Substitutions in a minibinder against the biofilm growth-associated repressor

The starting design was a 93-residue helical minibinder against the biofilm growth-associated repressor of Alphaproteobacteria. All structures and binding effects described here were computed, and none was measured.

Target sequence: MSLPVLSPDMDEAEIDAMVSKATTAASFLKAISHEGRLMILCHLVSGEKTVTELEELLAARQAAVSQQLSRLRLEGLVVPRREGKAIYYRLADDKPRKMLECVYELFCKDDPA

Starting binder: SKKEELIERLENLIEAAEEFLEESAEKPDIEEAVEFLEEAQEVYEEVGEEYKAKKGKEGTEEDQKEIRMLRLMLAILELLIALFELIIAVISQ

Predicted structure:
Amino acid sequence: MSLPVLSPDMDEAEIDAMVSKATTAASFLKAISHEGRLMILCHLVSGEKTVTELEELLAARQAAVSQQLSRLRLEGLVVPRREGKAIYYRLADDKPRKMLECVYELFCKDDPA
Amino acid sequence: SKKEELIERLENLIEAAEEFLEESAEKPDIEEAVEFLEEAQEVYEEVGEEYKAKKGKEGTEEDQKEIRMLRLMLAILELLIALFELIIAVISQ
């Protein structure tokens, strides 16, 4: 992961591009910086799940899980798929998965496998 | 000057963040992450005050370049703050 580098020689277009990238990255990080939302995303790495399945995996109430999914959907991190009466959620793309793998490698991996 | 001081503090924060990320794979230090977040938030507030003071005065070309640089600094600080808030949330689990 490479962090931004300040340069006094940057022209207006370069500054605007960097501001846009940093703002987008910050918004993404804020969206996943909640224990409930982070855990939902982690469980979706292995595949799509319903709200009921996520309730069981998180030992959480349906209203809380649904609220967090709504937040993740608005941020573009998950997408719903309807099948009958059930609604399945999956990761919208590879960005949440790659970020979660990075976070795990940096902060959660205490034992070599 | 104040702007030069804030740029130096931000550069130091960027370096500290890179070092923290390289070292945290083995033993993340939540107190260090909290201290980083506190300094980043202070710099963010001070850069914000400089930006507000200059934003309303559309002066020379040099003033416009300064305003753009302050916006960039704010965006970078928002990124660093969001990153370390995530780090703290992960470590606290």

The binder's third helix formed most of the interface. At one end, Arg68 and Arg71 made salt bridges with target Glu12 and Asp16. Leu72 sat among target Leu6, Met10, Ile15, Met18 and Val19, and Leu79 among target Pro4, Ala22, Ala25 and Ala26. Farther along, Leu86 met target Ile32 and Ser33. The binder's first helix lay against the target's N-terminal tail and also reached target Phe107. Each new design was made from the best so far, called the working design, and compared with it.

Design 1, Ala25Lys/Met69Phe/Val90Ile, was predicted to be tolerated, with no real change in rank. On the third helix, Phe69 rested against target Leu6, Ser7 and Pro8, a stretch that methionine had only grazed, while position 90 traded target Val103 for Phe107. Position 25, on the first helix, stayed at the fringe of target Leu106. The added contact brought no net benefit, and the starting design was retained.

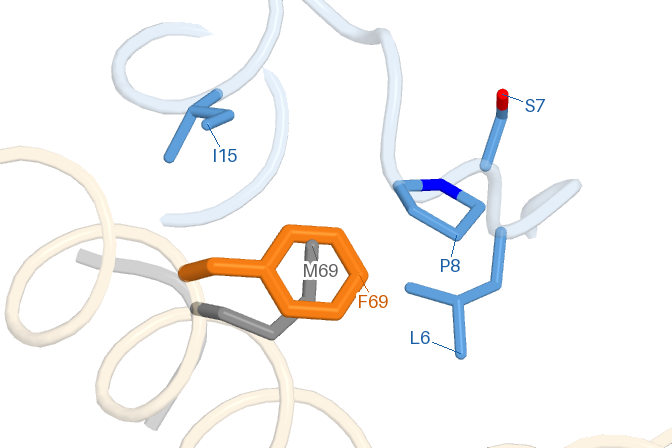
Met69Phe near target Leu6, Ser7, Pro8 and Ile15, with the old side chain gray, the new one orange and target residues blue. Only one of the repeated predictions is pictured each time, with dashes for its possible hydrogen bonds; the discussion ignores those that don't recur across predictions.

Design 2, Ile14Gly/Arg71Gln/Ala75Val, ranked lower and was dropped. The binder could not be placed reliably, so its new contacts were unknown. Previously, Ile14 had touched target Leu3, Arg71 had paired with target Asp16, and Ala75 had fitted against target Val19. A lost side chain, a lost charge or crowding could each have contributed.

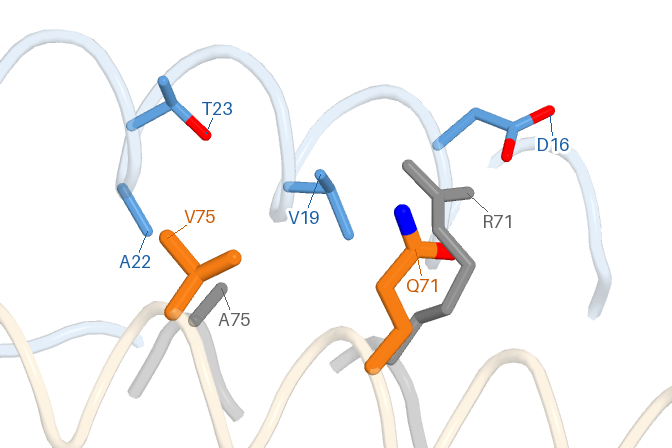
Ala75Val and Arg71Gln with target Asp16, Val19, Ala22 and Thr23.

The single substitution in design 3, Lys65Tyr, was predicted to boost binding. The third-helix lysine had found no lasting partner. Tyrosine hydrogen-bonded to the backbone of target Pro8 and Met10 and leaned on target Ile15, and binder Arg68 gained a salt bridge to target Asp16. A ring tipped with a hydroxyl probably suited this spot, where exposed loop backbone adjoins a hydrophobic side chain. This became the working design.

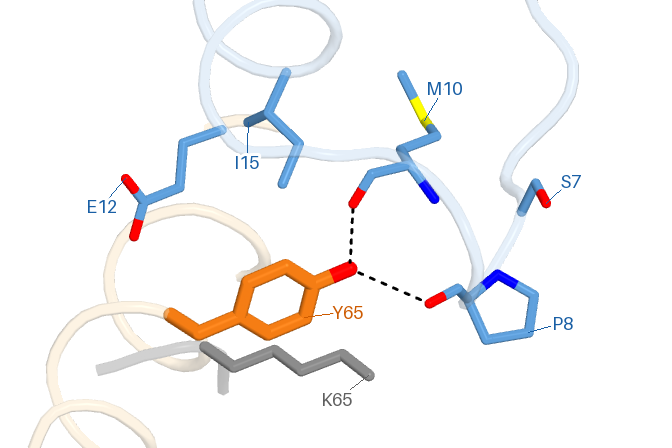
Lys65Tyr beside target Ser7, Pro8, Met10, Glu12 and Ile15.

Design 4 introduced Ile7Lys/Leu79Phe and ranked higher. Lys7, on the first helix, reached target Leu6, which isoleucine had not engaged. Phe79 kept target Pro4 and Ala25 but exchanged Ala22 and Ala26 for Leu3 and Leu29. The larger ring may have better filled the space between the target's tail and helix, although the two substitutions were not tested apart. Both were carried forward.

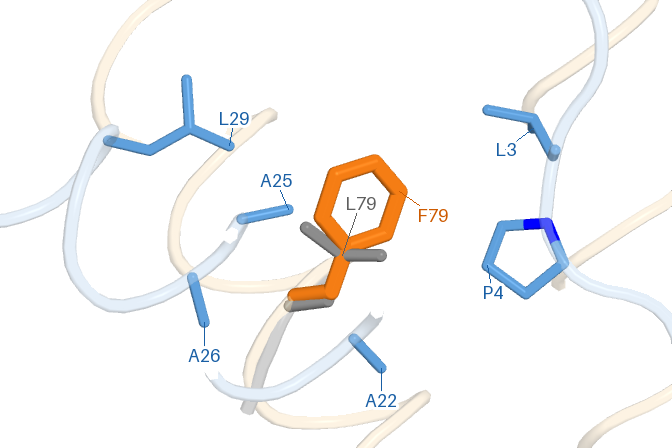
Leu79Phe among target Leu3, Pro4, Ala22, Ala25, Ala26 and Leu29.

Glu11Asn, in design 5, was predicted to be neutral. Either side chain at this first-helix position only brushed target Leu6, so the negative charge apparently mattered little. Elsewhere, binder Phe79 picked up target Ala26 and binder Val90 lost target Val103. The working design stayed the same.

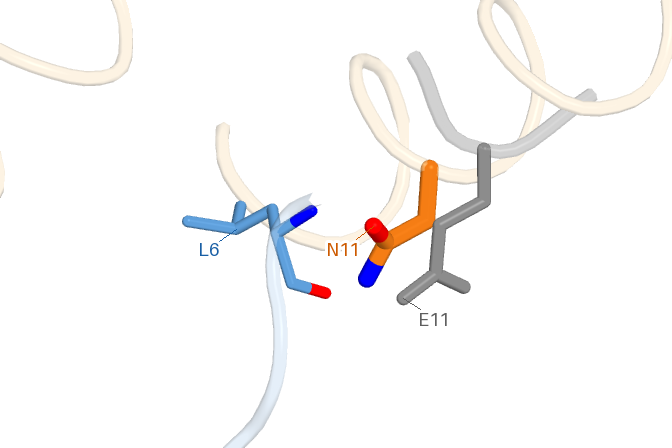
Glu11Asn next to target Leu6.

Design 6, Arg68Phe/Ile76Val, was predicted to be severely damaging and was discarded. No trustworthy arrangement of the complex emerged. Arg68 had lain across target Glu12 and Ile15 while forming salt bridges to Glu12 and Asp16, charge pairing that phenylalanine cannot supply. That loss was a plausible cause, but shortening Ile76, which had touched target Pro4, might also have hurt.

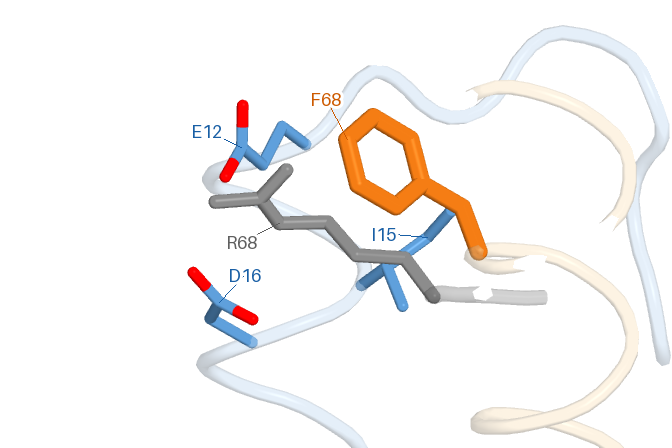
Arg68Phe with target Glu12, Ile15 and Asp16.

With Met73Phe, design 7 ranked about level with the working design. Both third-helix side chains contacted target Leu6. Binder Ile14 gained contact with that leucine as binder Met69 lost it, suggesting that packing around the tail was merely redistributed. The substitution was not kept.

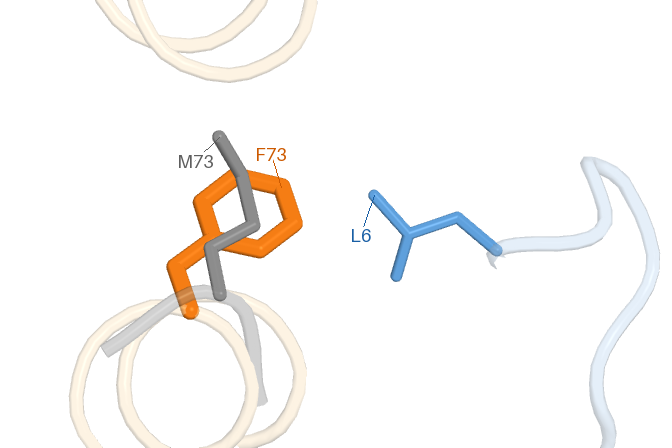
Met73Phe beside target Leu6.

Design 8 carried Ala89Met, which was predicted to be advantageous. Alanine, near the end of the third helix, had made no consistent contact. Methionine extended to target Ser33, His34, Glu35 and Leu38. Its long, flexible side chain presumably followed this partly polar surface well and enlarged the interface. This became the working design.

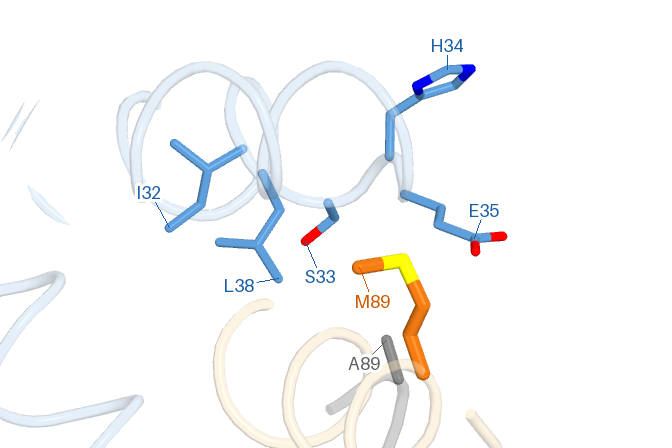
Ala89Met near target Ile32, Ser33, His34, Glu35 and Leu38.

Tyr65Lys/Ala75Val/Ile76Leu, in design 9, was predicted to diminish binding. The restored lysine gave up the tyrosine's backbone hydrogen bonds and its contact with target Ile15, and only skimmed target Glu12. Val75 shifted from target Val19 to Ala22 and Thr23, Leu76 added target Met18, and binder Phe79 lost target Pro4. A new salt bridge from binder Glu78 to target Lys30 was not enough to compensate. Given design 3, removing the tyrosine probably accounted for part of the decline. The set was rejected.

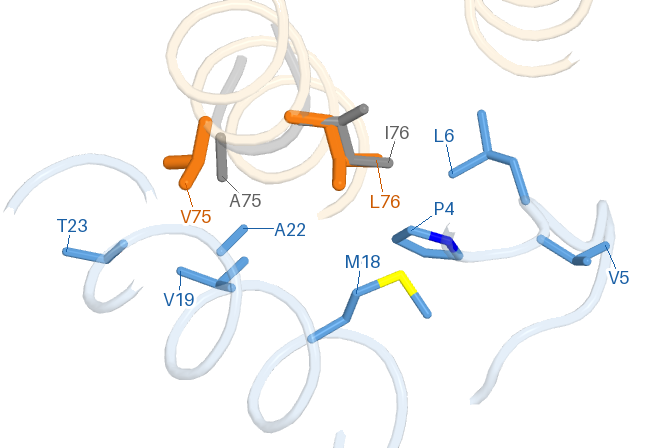
Ile76Leu and Ala75Val with target Pro4, Val5, Leu6, Met18, Val19, Ala22 and Thr23.

For design 10, Glu11Arg/Ile14Gly, the prediction was essentially unchanged. Arg11 had no regular partner, and Gly14 kept only a faint contact with target Leu3. Both original residues had been marginal in the working design, which may explain the tolerance, even though binder Phe20 and Ser24 lost target Phe107. Gly14 thus seemed a less likely cause of the decline in design 2, although the background differed. Neither substitution was adopted.

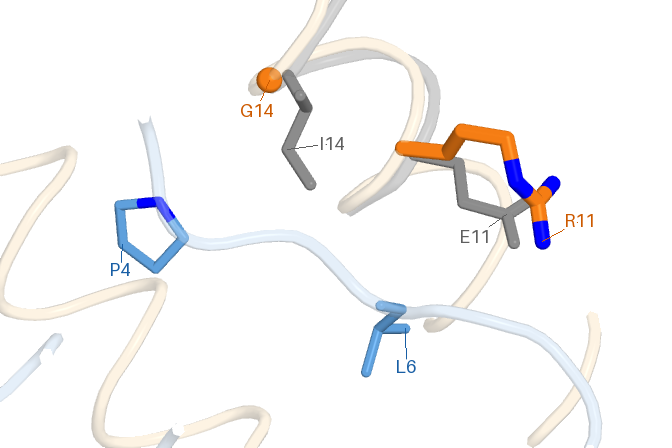
Ile14Gly and Glu11Arg near target Pro4 and Leu6.

Design 11, Met69Glu/Met89Ala, ranked lower. Met69 had most recently rested on target Ile15, whereas glutamate made no stable contact. Ala89 retained only a light touch on target Ser33, giving up the methionine's reach to His34, Glu35 and Leu38. This agreed with design 8, though placing an acid near the target's hydrophobic residues may have added to the cost. Both methionines stayed.

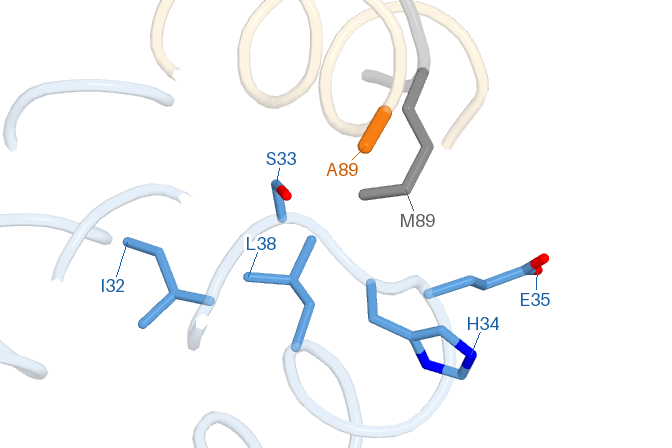
Met89Ala with target Ile32, Ser33, His34, Glu35 and Leu38.

Design 12 combined Glu11Phe/Tyr65Arg/Leu86Glu and was predicted to diminish binding sharply. Its position on the target was too uncertain for contacts to be read. Position 11 had been peripheral, but Tyr65 had held the target's loop backbone and Leu86 had covered target Ile32 and Ser33. Losing the tyrosine and putting a charge into a largely hydrophobic patch were both plausible causes. The design was set aside.

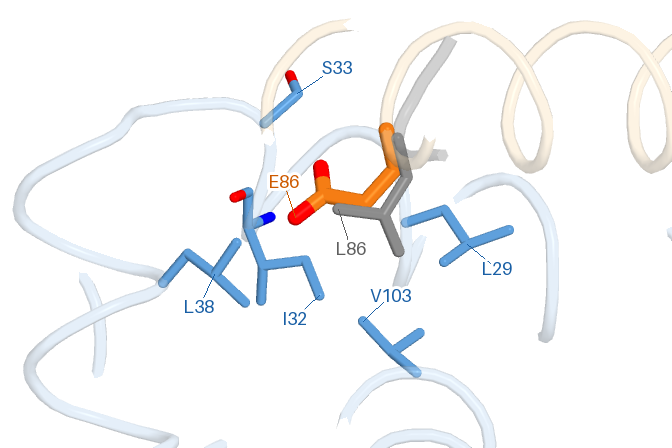
Leu86Glu among target Leu29, Ile32, Ser33, Leu38 and Val103.

Ile14Val/Leu72Ile, in design 13, ranked far lower and was not kept. The model gave no dependable binding geometry. Ile14 had only skirted the target's tail, while Leu72 had nestled among target Leu6, Met10, Ile15, Met18 and Val19. Since even glycine had been tolerated at 14 in design 10, Leu72Ile was the likelier cause. Isoleucine branches closer to the backbone than leucine and may not have fitted the same pocket.

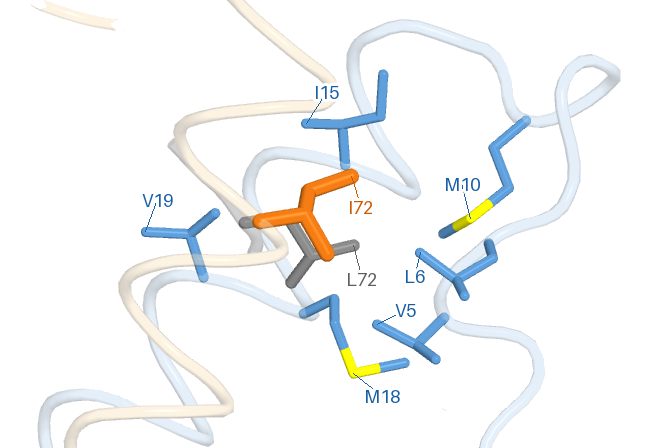
Leu72Ile among target Val5, Leu6, Met10, Ile15, Met18 and Val19.

Design 14 tested Ala25Lys alone, and it was predicted to be tolerated without gain. As in design 1, both alanine and lysine made only glancing contact with target Leu106, consistent with a position at the rim of the interface. Alanine was retained.

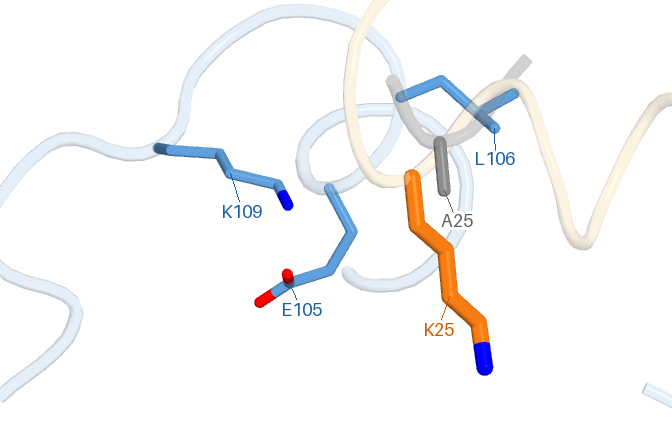
Ala25Lys near target Glu105, Leu106 and Lys109.

In design 15, Lys7Val/Met73Phe/Phe79Ser was predicted to be strongly damaging. Val7 lost target Leu6, while Phe73 kept it. Ser79 hydrogen-bonded to the backbone of target Ala22 and Ala26 but abandoned the ring's contacts with Leu3, Pro4, Ala25 and Leu29. Met73Phe alone had been neutral, which pointed to positions 7 and 79. Most likely, the new hydrogen bonds could not replace the lost hydrophobic bulk. The working design was unchanged.

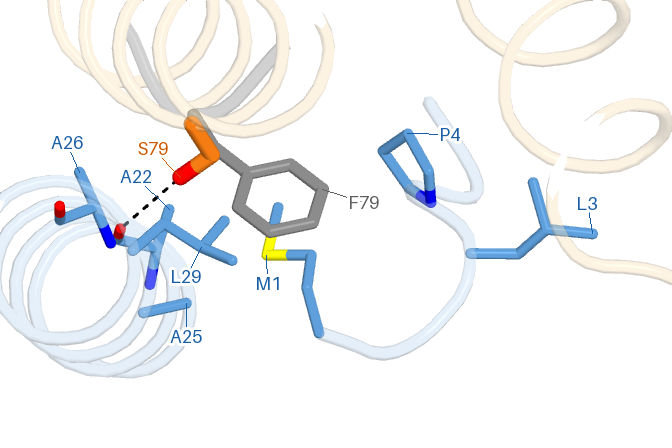
Phe79Ser with target Met1, Leu3, Pro4, Ala22, Ala25, Ala26 and Leu29.

Design 16, Ser24Tyr/Met69Phe/Leu86Phe, was predicted to boost binding. On the first helix, Tyr24 kept the serine's contact with target Phe107, added Leu106 and hydrogen-bonded to the Phe107 backbone. Position 69 moved from target Ile15 to Leu6. Phe86 kept target Ile32, released Ser33 and reached Leu29, Leu38, Val103 and Phe107, apparently filling that hydrophobic patch more fully. Met69Phe had been part of a neutral set in design 1, hinting that the other rings mattered more, but no variant isolated them. All three were carried forward.

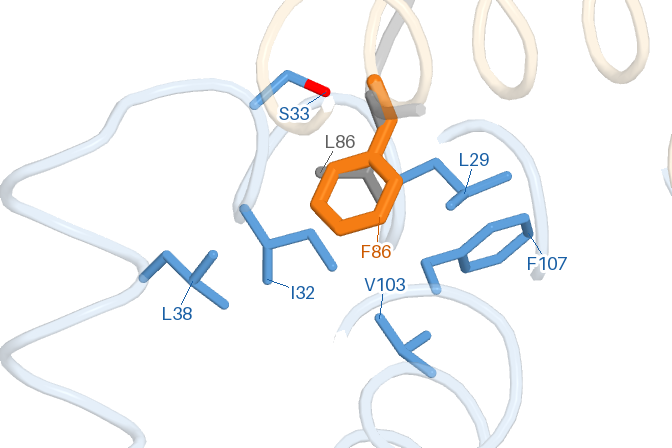
Leu86Phe among target Leu29, Ile32, Ser33, Leu38, Val103 and Phe107.

Design 16 was the best overall. With Ile7Lys/Ser24Tyr/Lys65Tyr/Met69Phe/Leu79Phe/Leu86Phe/Ala89Met, it ranked far above the starting design, and its interface was predicted with confidence.

Final binder: SKKEELKERLENLIEAAEEFLEEYAEKPDIEEAVEFLEEAQEVYEEVGEEYKAKKGKEGTEEDQYEIRFLRLMLAILEFLIALFEFIIMVISQ

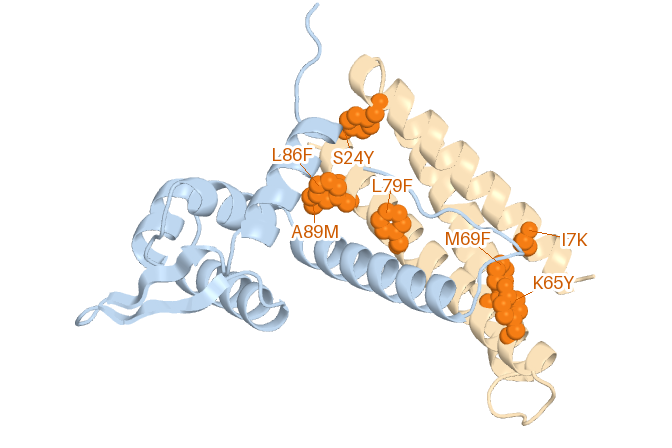
The whole final complex, with the target pale blue, the binder pale orange and side chains that differ from the start as orange spheres.

Against this target, the predictions favored a long helix with a largely hydrophobic face and polar anchors at one end. The clearest evidence, from single substitutions, supported tyrosine at binder position 65, against the target's loop backbone and Ile15, and methionine at 89, near target Ser33 and His34. Combined substitutions supported leucine at 72 in the pocket around target Met18, phenylalanine at 79 between the tail and Leu29, phenylalanine at 86 against Ile32 and Val103, and tyrosine at 24 against Phe107. They also favored keeping Arg68 beside the acidic Glu12 and Asp16.

Binder positions 11, 14, 25 and 73 appeared permissive, and Lys7 no longer held a clear contact in the final model. The changes to avoid, each seen only alongside other substitutions, were an uncharged ring at 68, isoleucine at 72, a small polar residue at 79, an acid at 86, and the loss of Tyr65 or Met89.